Designing a Nanobody Against a Bacterial DUF2188 Protein

The target is a bacterial DUF2188 domain-containing protein: MPWNKNDYPDAMKNLNKEVKEKAIEIANSLVEDGYEEGRAIPIAIDEAEKIGNTKNDEIYQLINQNDQWAIKKEGAERASKTFETKEEALKYGDELLAKKQIQLKVYKKDGALERTKKYSEK

The starting nanobody, numbered sequentially along its chain, is: QVQLVESGGGLVQAGGSLRLSCAASGRIDSNYGMGWFRQAPGKERDIVAAIFLRYNYLYYADSVKGRFTISRDNAKNTVYLQMNSLKPEDTAVYYCNAERGGAIFRGRGGSWGQGTQVTVSS

In silico complex, binder last:
Amino acid sequence: MPWNKNDYPDAMKNLNKEVKEKAIEIANSLVEDGYEEGRAIPIAIDEAEKIGNTKNDEIYQLINQNDQWAIKKEGAERASKTFETKEEALKYGDELLAKKQIQLKVYKKDGALERTKKYSEK
Amino acid sequence: QVQLVESGGGLVQAGGSLRLSCAASGRIDSNYGMGWFRQAPGKERDIVAAIFLRYNYLYYADSVKGRFTISRDNAKNTVYLQMNSLKPEDTAVYYCNAERGGAIFRGRGGSWGQGTQVTVSS
Repeated sequence: MPWNKNDYPDAMKNLNKEVKEKAIEIANSLVEDGYEEGRAIPIAIDEAEKIGNTKNDEIYQLINQNDQWAIKKEGAERASKTFETKEEALKYGDELLAKKQIQLKVYKKDGALERTKKYSEK
Repeated sequence: QVQLVESGGGLVQAGGSLRLSCAASGRIDSNYGMGWFRQAPGKERDIVAAIFLRYNYLYYADSVKGRFTISRDNAKNTVYLQMNSLKPEDTAVYYCNAERGGAIFRGRGGSWGQGTQVTVSS
């Protein structure tokens, strides 16, 4: 536990409070597990960003609509893209997650929410 | 798919310099870490230097600090390792690695180049 909210690596200074606190927790855990500090810090920041930064993320939906699977920005009338299979839609959704800080709400064919994927998740 | 091609290895006398290049093809954006690992005979592959572009975070192994410099040319999608004051202990196969997120600092996954031999004679 080399770090705390009052004494943390300079690399974390511009993280928002929620992300910073999570990054500190993860970085301390990594060091306790034997990681060198210089390796622990970037791992922790990246993981914390993926977990903790959902409040400002754009929300996209992966839904079944008219016998097709669509990825649609929440609140939009039109789908961003449509696909014949859920697998294809998930692949595109994972590409969006890789490029942008978004949330992807994945729905079942019957319309029930199955899961929410976030930028930091693989 | 990211494909990586290393160049710049060779034989050099102790105290000399080499510059390794790693050209990436395919999609590389700011969410990638890129870096260099090395594997000496009978040893495991280990991280030498890496850059995580999203946070502009640079990492150097203690054994190379002050002697090696990692840099990237975004326009050419290329990462470089300038190796100065080379020692016989630096003899190894050097691998370029690219991996999404901070996972590059774990040293276990991502896309790898074919490797380039660096040999430092006494």

All structures and effects described here are computed, and none is measured by experiment.

1. The first candidate combines Y59->W and R106->D. Binder Y59, in CDR2, hydrogen-bonds to target E36 and lies against E36, G38 and R39. Binder R106, in CDR3, forms a salt bridge with target E47, hydrogen-bonds to Y35 and R39, and touches I43. Summary for this pair: a large predicted setback. No reliable binding pose emerges, so neither the larger ring nor the charge reversal can be singled out.

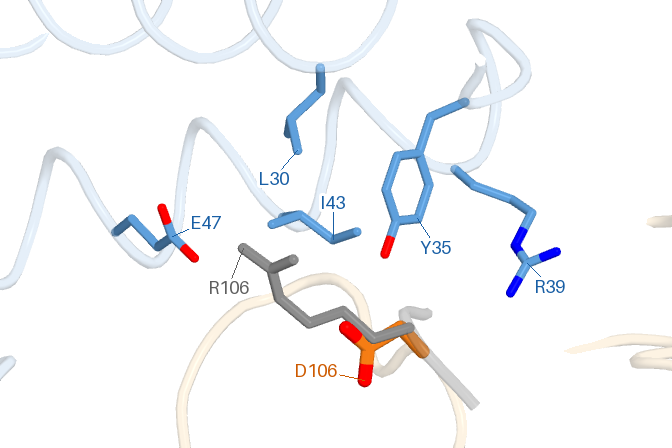
R106->D on the parent pose near target Y35, R39, I43 and E47, with the old side chain gray, the new one orange and target residues blue. These views use one predicted model apiece and draw its polar contacts as dashes; only those that persist from model to model count as bonds in the text.

2. This candidate carries F52->L, Y57->F, G101->R and G107->T. In CDR2, F52 rests on target D46, while Y57 contacts target A11, I41 and P42 and hydrogen-bonds to the G38 backbone. The CDR3 glycines graze target D46 and R39, respectively. On the matter of these mutations, predicted binding suffers greatly. The binder cannot be placed with confidence. Loss of the Y57 hydroxyl may contribute, as may crowding where the glycines stood.

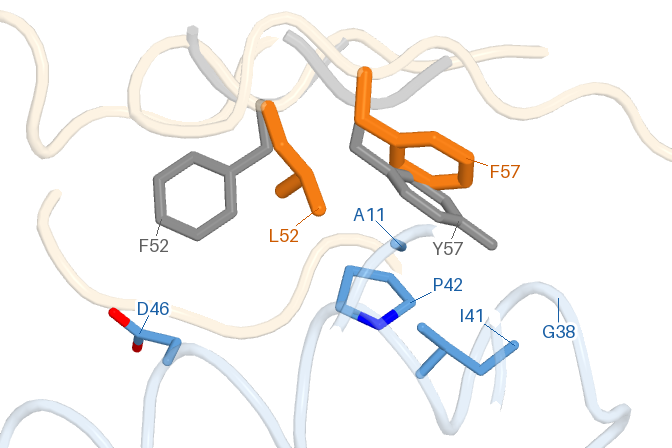
Y57->F and F52->L on the parent pose, near target A11, G38, I41, P42 and D46.

3. N31->S in CDR1 and N56->G in CDR2 replace residues with no lasting target contact. The substitutions reduce predicted affinity for the target. The pose becomes uncertain, which the contacts do not explain, and the starting design remains the parent sequence.

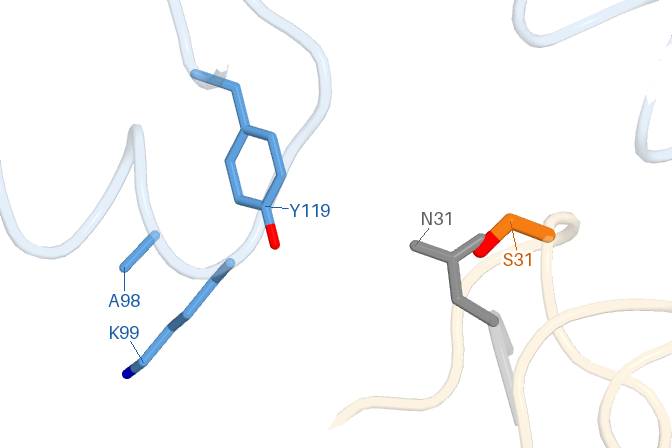
N31->S, shown with target A98, K99 and Y119.

4. G102->A is paired with R106->D in CDR3. Binder G102 makes a backbone hydrogen bond to target D46, and R106 reaches target Y35, R39, I43 and E47. Summary for this pair: a predicted improvement. A102 keeps the backbone bond and now packs against target P42 and I43, while D106 makes no lasting contact. As the pose shifts, binder F52 gains target P42, Y57 gains G38, and Y59 hydrogen-bonds to R39. Target R39 loses its salt bridge to binder D46, its packing with binder I47 and its bond to the F105 backbone. The added methyl plausibly suits the nonpolar helix surface, although its effect is not isolated. Both mutations enter the parent sequence.

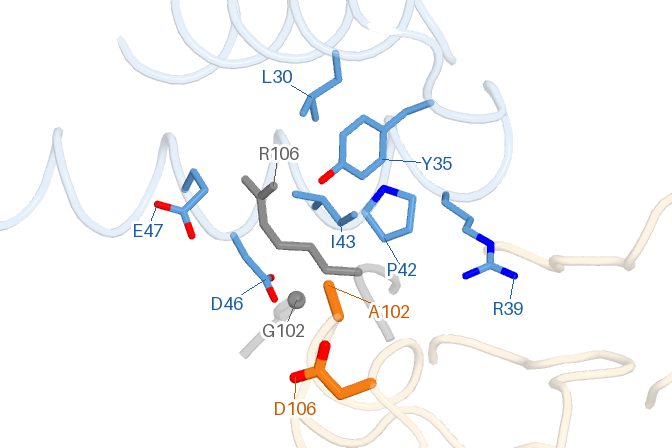
G102->A and R106->D beside target Y35, R39, P42, I43, D46 and E47.

5. Next come Y55->I and A102->L. Binder Y55, in CDR2, covers target A11, P42 and I45 and hydrogen-bonds to D46; binder A102 sits against target P42 and I43 and bonds to D46. On the matter of this pair, binding is predicted to suffer severely. No dependable pose is found. Isoleucine lacks tyrosine's flat ring and hydroxyl, and leucine may be too large where the backbone approaches the helix so closely.

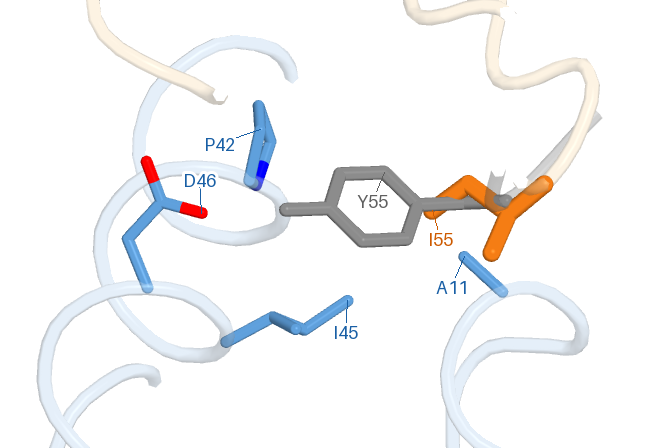
Y55->I on the parent pose, near target A11, P42, I45 and D46.

6. L58->T and Y59->W alter neighbors in CDR2. L58 has no lasting target contact, whereas Y59 hydrogen-bonds to target E36 and R39 and packs against both and G38. The substitutions enhance predicted affinity for the target. T58 stays clear of the target, and W59 keeps the packing and the E36 bond. The bond to R39 disappears, as does that from binder Y55 to target D46. The broader indole may cover this surface better, though T58 could also contribute. Both mutations are carried forward. Each mutation of candidate 1 has now succeeded in different company, so context appears to matter.

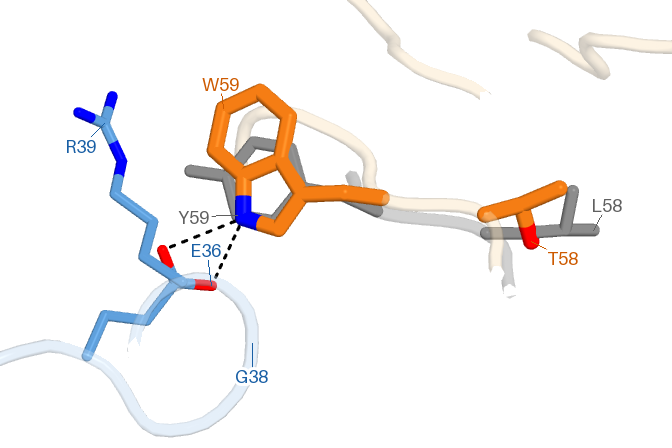
Y59->W and L58->T, with target E36, G38 and R39.

7. N31->S and G33->A change CDR1 residues that do not engage the target. Summary for this pair: a neutral change in predicted binding. The new residues make no lasting contact either, which probably accounts for the result. The parent sequence stays as it is.

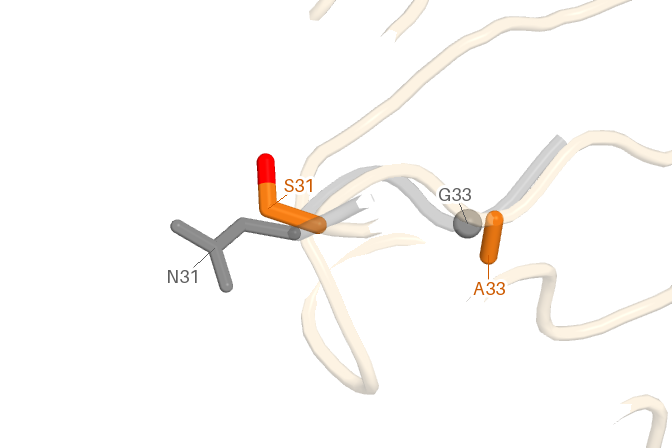
N31->S and G33->A, with no target residue near enough to draw.

8. This candidate combines G33->A, R54->G, N56->G and R100->L. Only R54, in CDR2, holds a target contact, a salt bridge to E49. On the matter of these mutations, predicted binding improves. None of the new residues engages the target, the pose shifts, and binder Y55 leaves target P42. The contacts do not explain the gain, although glycines might let the CDR2 turn settle with less strain. All four mutations join the parent sequence.

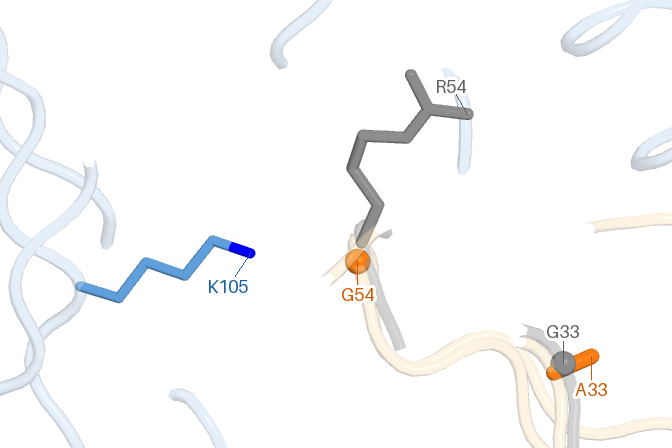
R54->G and G33->A, with the old binder laid onto the new pose and target K105 drawn.

9. S30->D, N31->S and G56->D accompany W59->Y. Of the old residues, only W59 engages the target, at E36, G38 and R39. The substitutions reduce predicted affinity for the target. In a shifted pose, Y59 regains its hydrogen bond to target R39 and binder Y55 returns to target P42, but binder D56 lies near target D10. Repulsion between these aspartates, or the smaller ring at 59, may outweigh the recovered contacts.

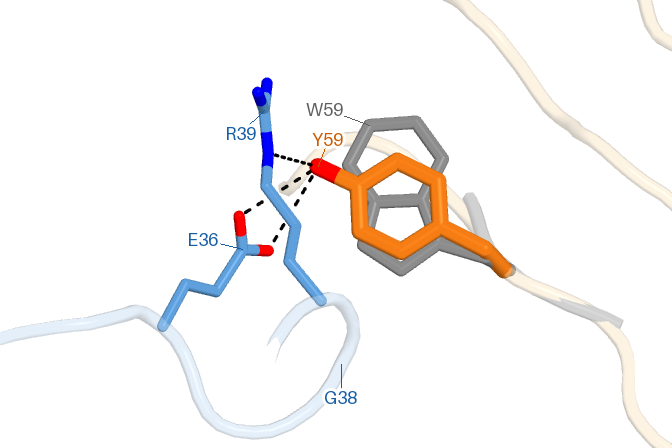
W59->Y beside target E36, G38 and R39.

10. Here the mutations are G54->E, Y55->H, A102->L and F105->V. Binder G54 is free of the target, Y55 contacts target A11 and I45, A102 meets P42, I43 and D46, and F105, in CDR3, lies on R39 and P42. Summary for this set: a major predicted setback. The complex has no trustworthy pose. Three packing residues change together, so the cause is unresolved, though leucine at 102 also appears in candidate 5.

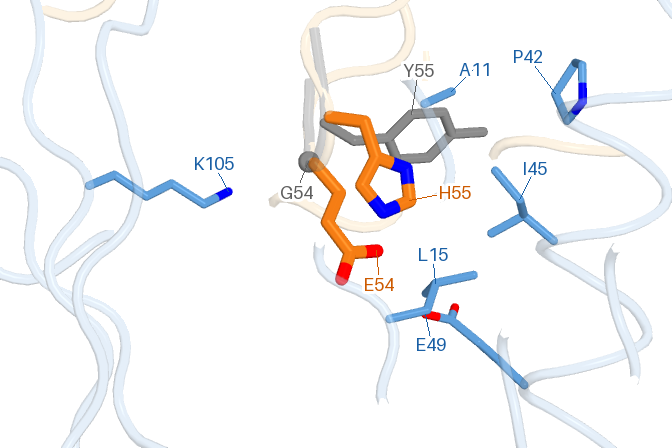
Y55->H and G54->E on the parent pose, near target A11, P42, I45 and E49.

11. L53->Y is combined with F105->I. Binder L53, in CDR2, has no lasting target contact, while F105 packs against target R39 and P42. On the matter of this pair, predicted binding suffers badly. No pose is well supported. A flat ring may fit against arginine and proline better than a branched chain does, although tyrosine at 53 could also disturb its loop.

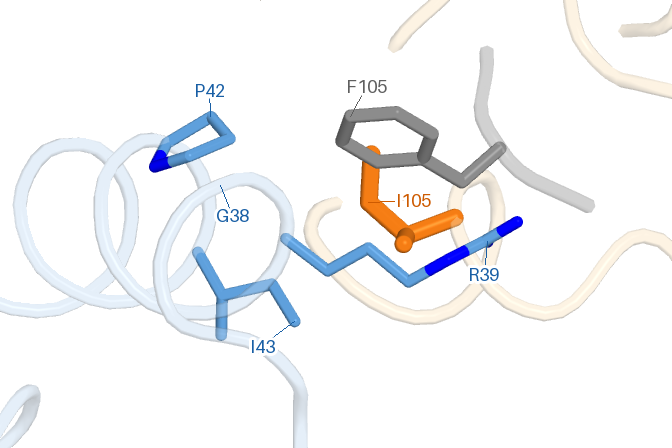
F105->I, with target G38, R39, P42 and I43.

12. A103->G and F105->D both fall in CDR3, where A103 only brushes target D46 and F105 covers target R39 and P42. The substitutions sharply reduce predicted affinity for the target. The binder's placement is uncertain. Aspartate could in principle pair with R39, but it offers little nonpolar surface to P42, and the added glycine may loosen the loop.

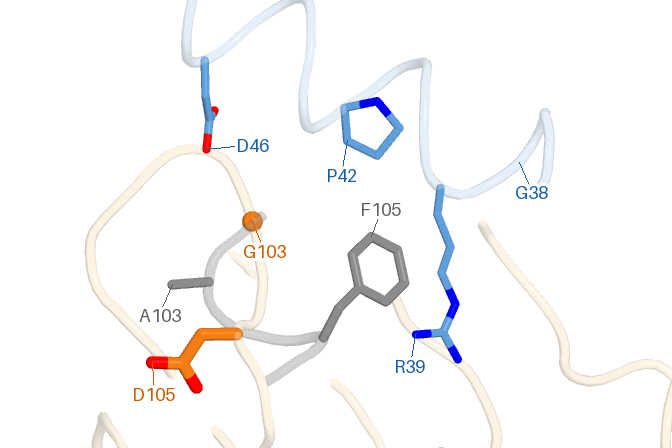
F105->D and A103->G on the parent pose, near target G38, R39, P42 and D46.

13. This candidate carries I28->L and G101->T. I28, in CDR1, does not engage the target, and G101 makes only glancing contact with target D46. Summary for this pair: a large predicted setback. L28 stays clear, and T101 gains packing on target I43. However, the pose shifts, and binder A102 loses both target P42 and its backbone bond to D46. A side chain at 101 probably displaces its neighbor, an idea consistent with the arginine in candidate 2.

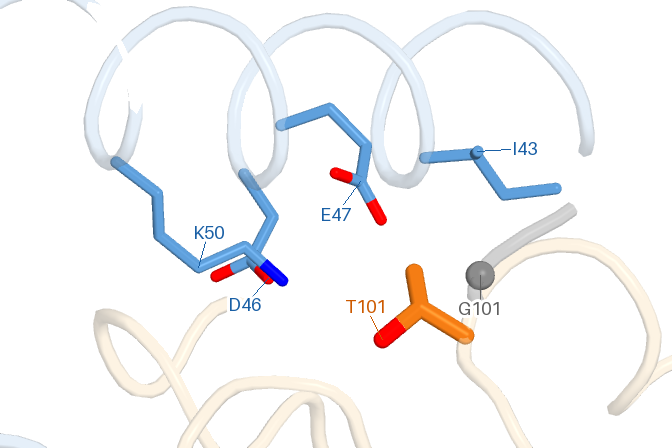
G101->T beside target I43, D46, E47 and K50.

14. S30->G is paired with Y55->Q. Binder S30 has no lasting target contact, and Y55 rests on target A11 and I45. On the matter of this pair, predicted binding suffers heavily. G30 stays clear and Q55 touches the same target residues as tyrosine, in a shifted pose. Contact alone does not explain the loss; a flexible, polar amide probably covers this nonpolar patch less well than a broad ring.

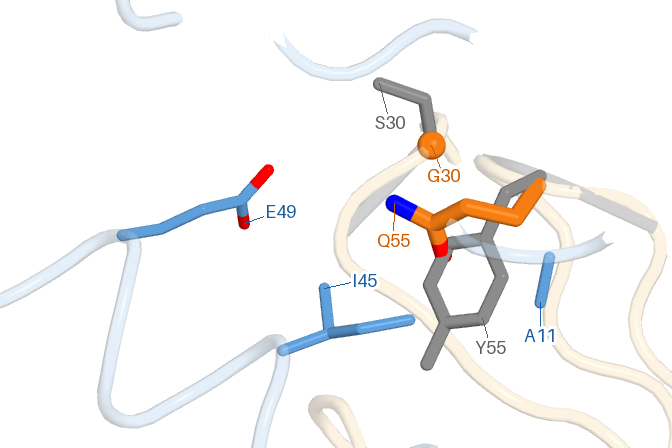
Y55->Q and S30->G near target A11, I45 and E49, with the old binder laid onto the new pose.

15. Y57->S and A102->G shrink two interface residues. Binder Y57 packs among target A11, G38, I41 and P42 and bonds to the G38 backbone, while A102 meets target P42, I43 and D46. The substitutions greatly reduce predicted affinity for the target. No reliable pose remains. Both remove material beside P42, and serine is probably too short to replace either the tyrosine's packing or its hydrogen bond.

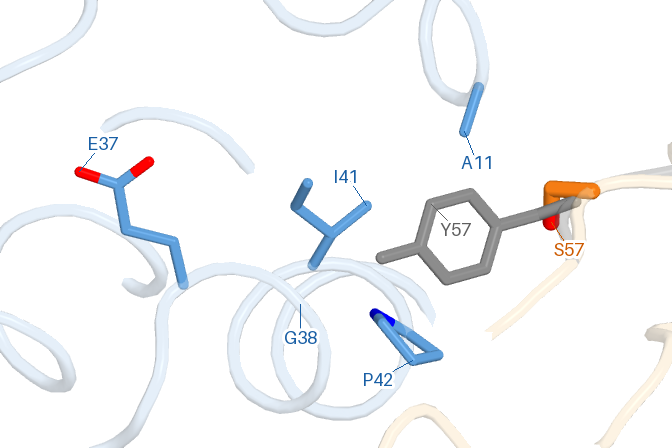
Y57->S on the parent pose, near target A11, G38, I41 and P42.

16. This candidate combines S30->D, G54->L, T58->P and W59->Y. Among the old residues, only W59 holds the target, through E36, G38 and R39. Summary for this set: a severe predicted setback. The pose shifts, Y59 adds a hydrogen bond to target R39, and the other new residues stay clear. These contacts do not account for the drop, but proline may distort the backbone between the interface residues at binder positions 57 and 59.

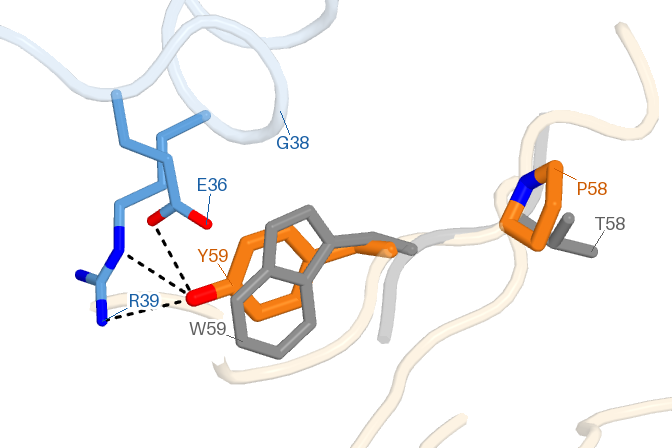
W59->Y and T58->P, with target E36, G38 and R39.

17. S30->D, N31->S and G54->R, all at positions without lasting target contact, are joined by W59->Y, where tryptophan covers target E36, G38 and R39. On the matter of these mutations, predicted binding suffers. R54 restores the salt bridge to target E49 and Y59 bonds to target R39, yet the pose shifts and binder A102 loses target P42. The polar gains apparently do not compensate. Candidates 9, 16 and 17 suggest that tryptophan is preferable at 59, but all three also carry S30->D.

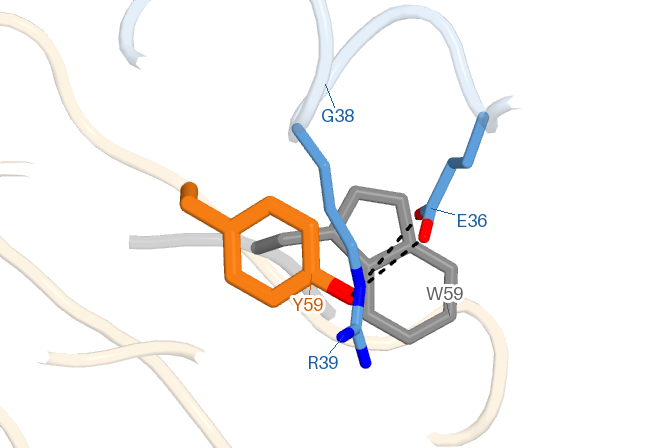
W59->Y, shown against target E36, G38 and R39.

18. F52->L, G54->D, Y57->F and W59->V all alter CDR2. Binder F52 touches target P42, G54 has no lasting contact, Y57 spans A11, G38, I41 and P42, and W59 covers E36, G38 and R39. The substitutions strongly reduce predicted affinity for the target. No credible pose is obtained. Removing two aromatic side chains and the Y57 hydroxyl probably strips away both packing and hydrogen bonding, though their shares cannot be separated.

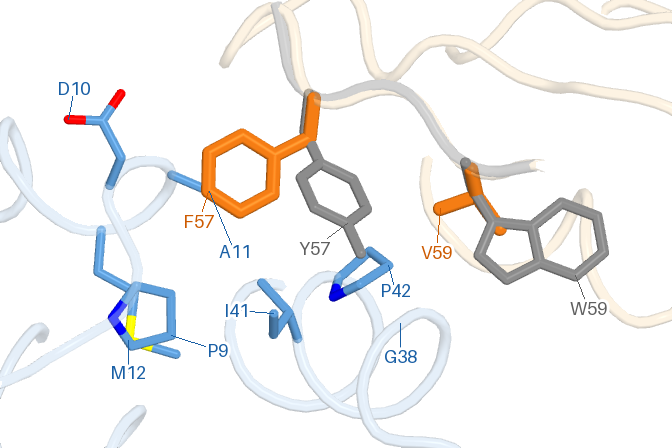
Y57->F and W59->V on the parent pose, near target A11, G38, I41 and P42.

The best design is candidate 8, which accumulates G33->A, R54->G, N56->G, L58->T, Y59->W, R100->L, G102->A and R106->D. It has a confidently modelled interface and is predicted to bind far better than the starting nanobody.

Its sequence is: QVQLVESGGGLVQAGGSLRLSCAASGRIDSNYAMGWFRQAPGKERDIVAAIFLGYGYTWYADSVKGRFTISRDNAKNTVYLQMNSLKPEDTAVYYCNAELGAAIFDGRGGSWGQGTQVTVSS

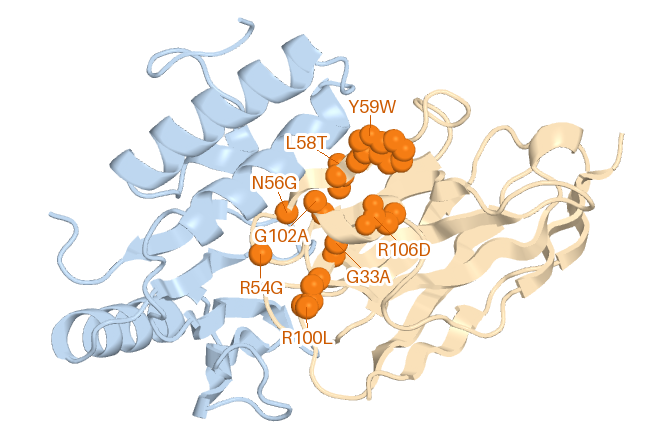
The whole final complex, with the target pale blue, the binder pale orange and side chains that differ from the start as orange spheres.

The predictions favor a binder that surrounds target P42 and the neighboring helical surface with aromatic rings. In CDR2, these are F52 on target P42, Y55 on A11 and I45, Y57 among A11, G38, I41 and P42, and W59 across E36, G38 and R39. The polar groups of the last two appear useful, since binder Y57 bonds to the target G38 backbone and W59 to target E36. In CDR3, the predictions favor F105 against target R39 and P42, glycine at 101, and alanine at 102, small enough to pack on target P42 and I43 while its backbone bonds to D46.

The changes to avoid, inferred from mutations made in combination, are smaller or nonaromatic replacements for these rings, bulk at binder positions 101 and 102, proline at 58, and an acidic residue at 56 near target D10. Salt bridges to target R39, E47 and E49 appear dispensable, and binder D62 is tolerated near the like-charged target E36. Overall, the predictions favor close packing around P42 over additional charge pairs.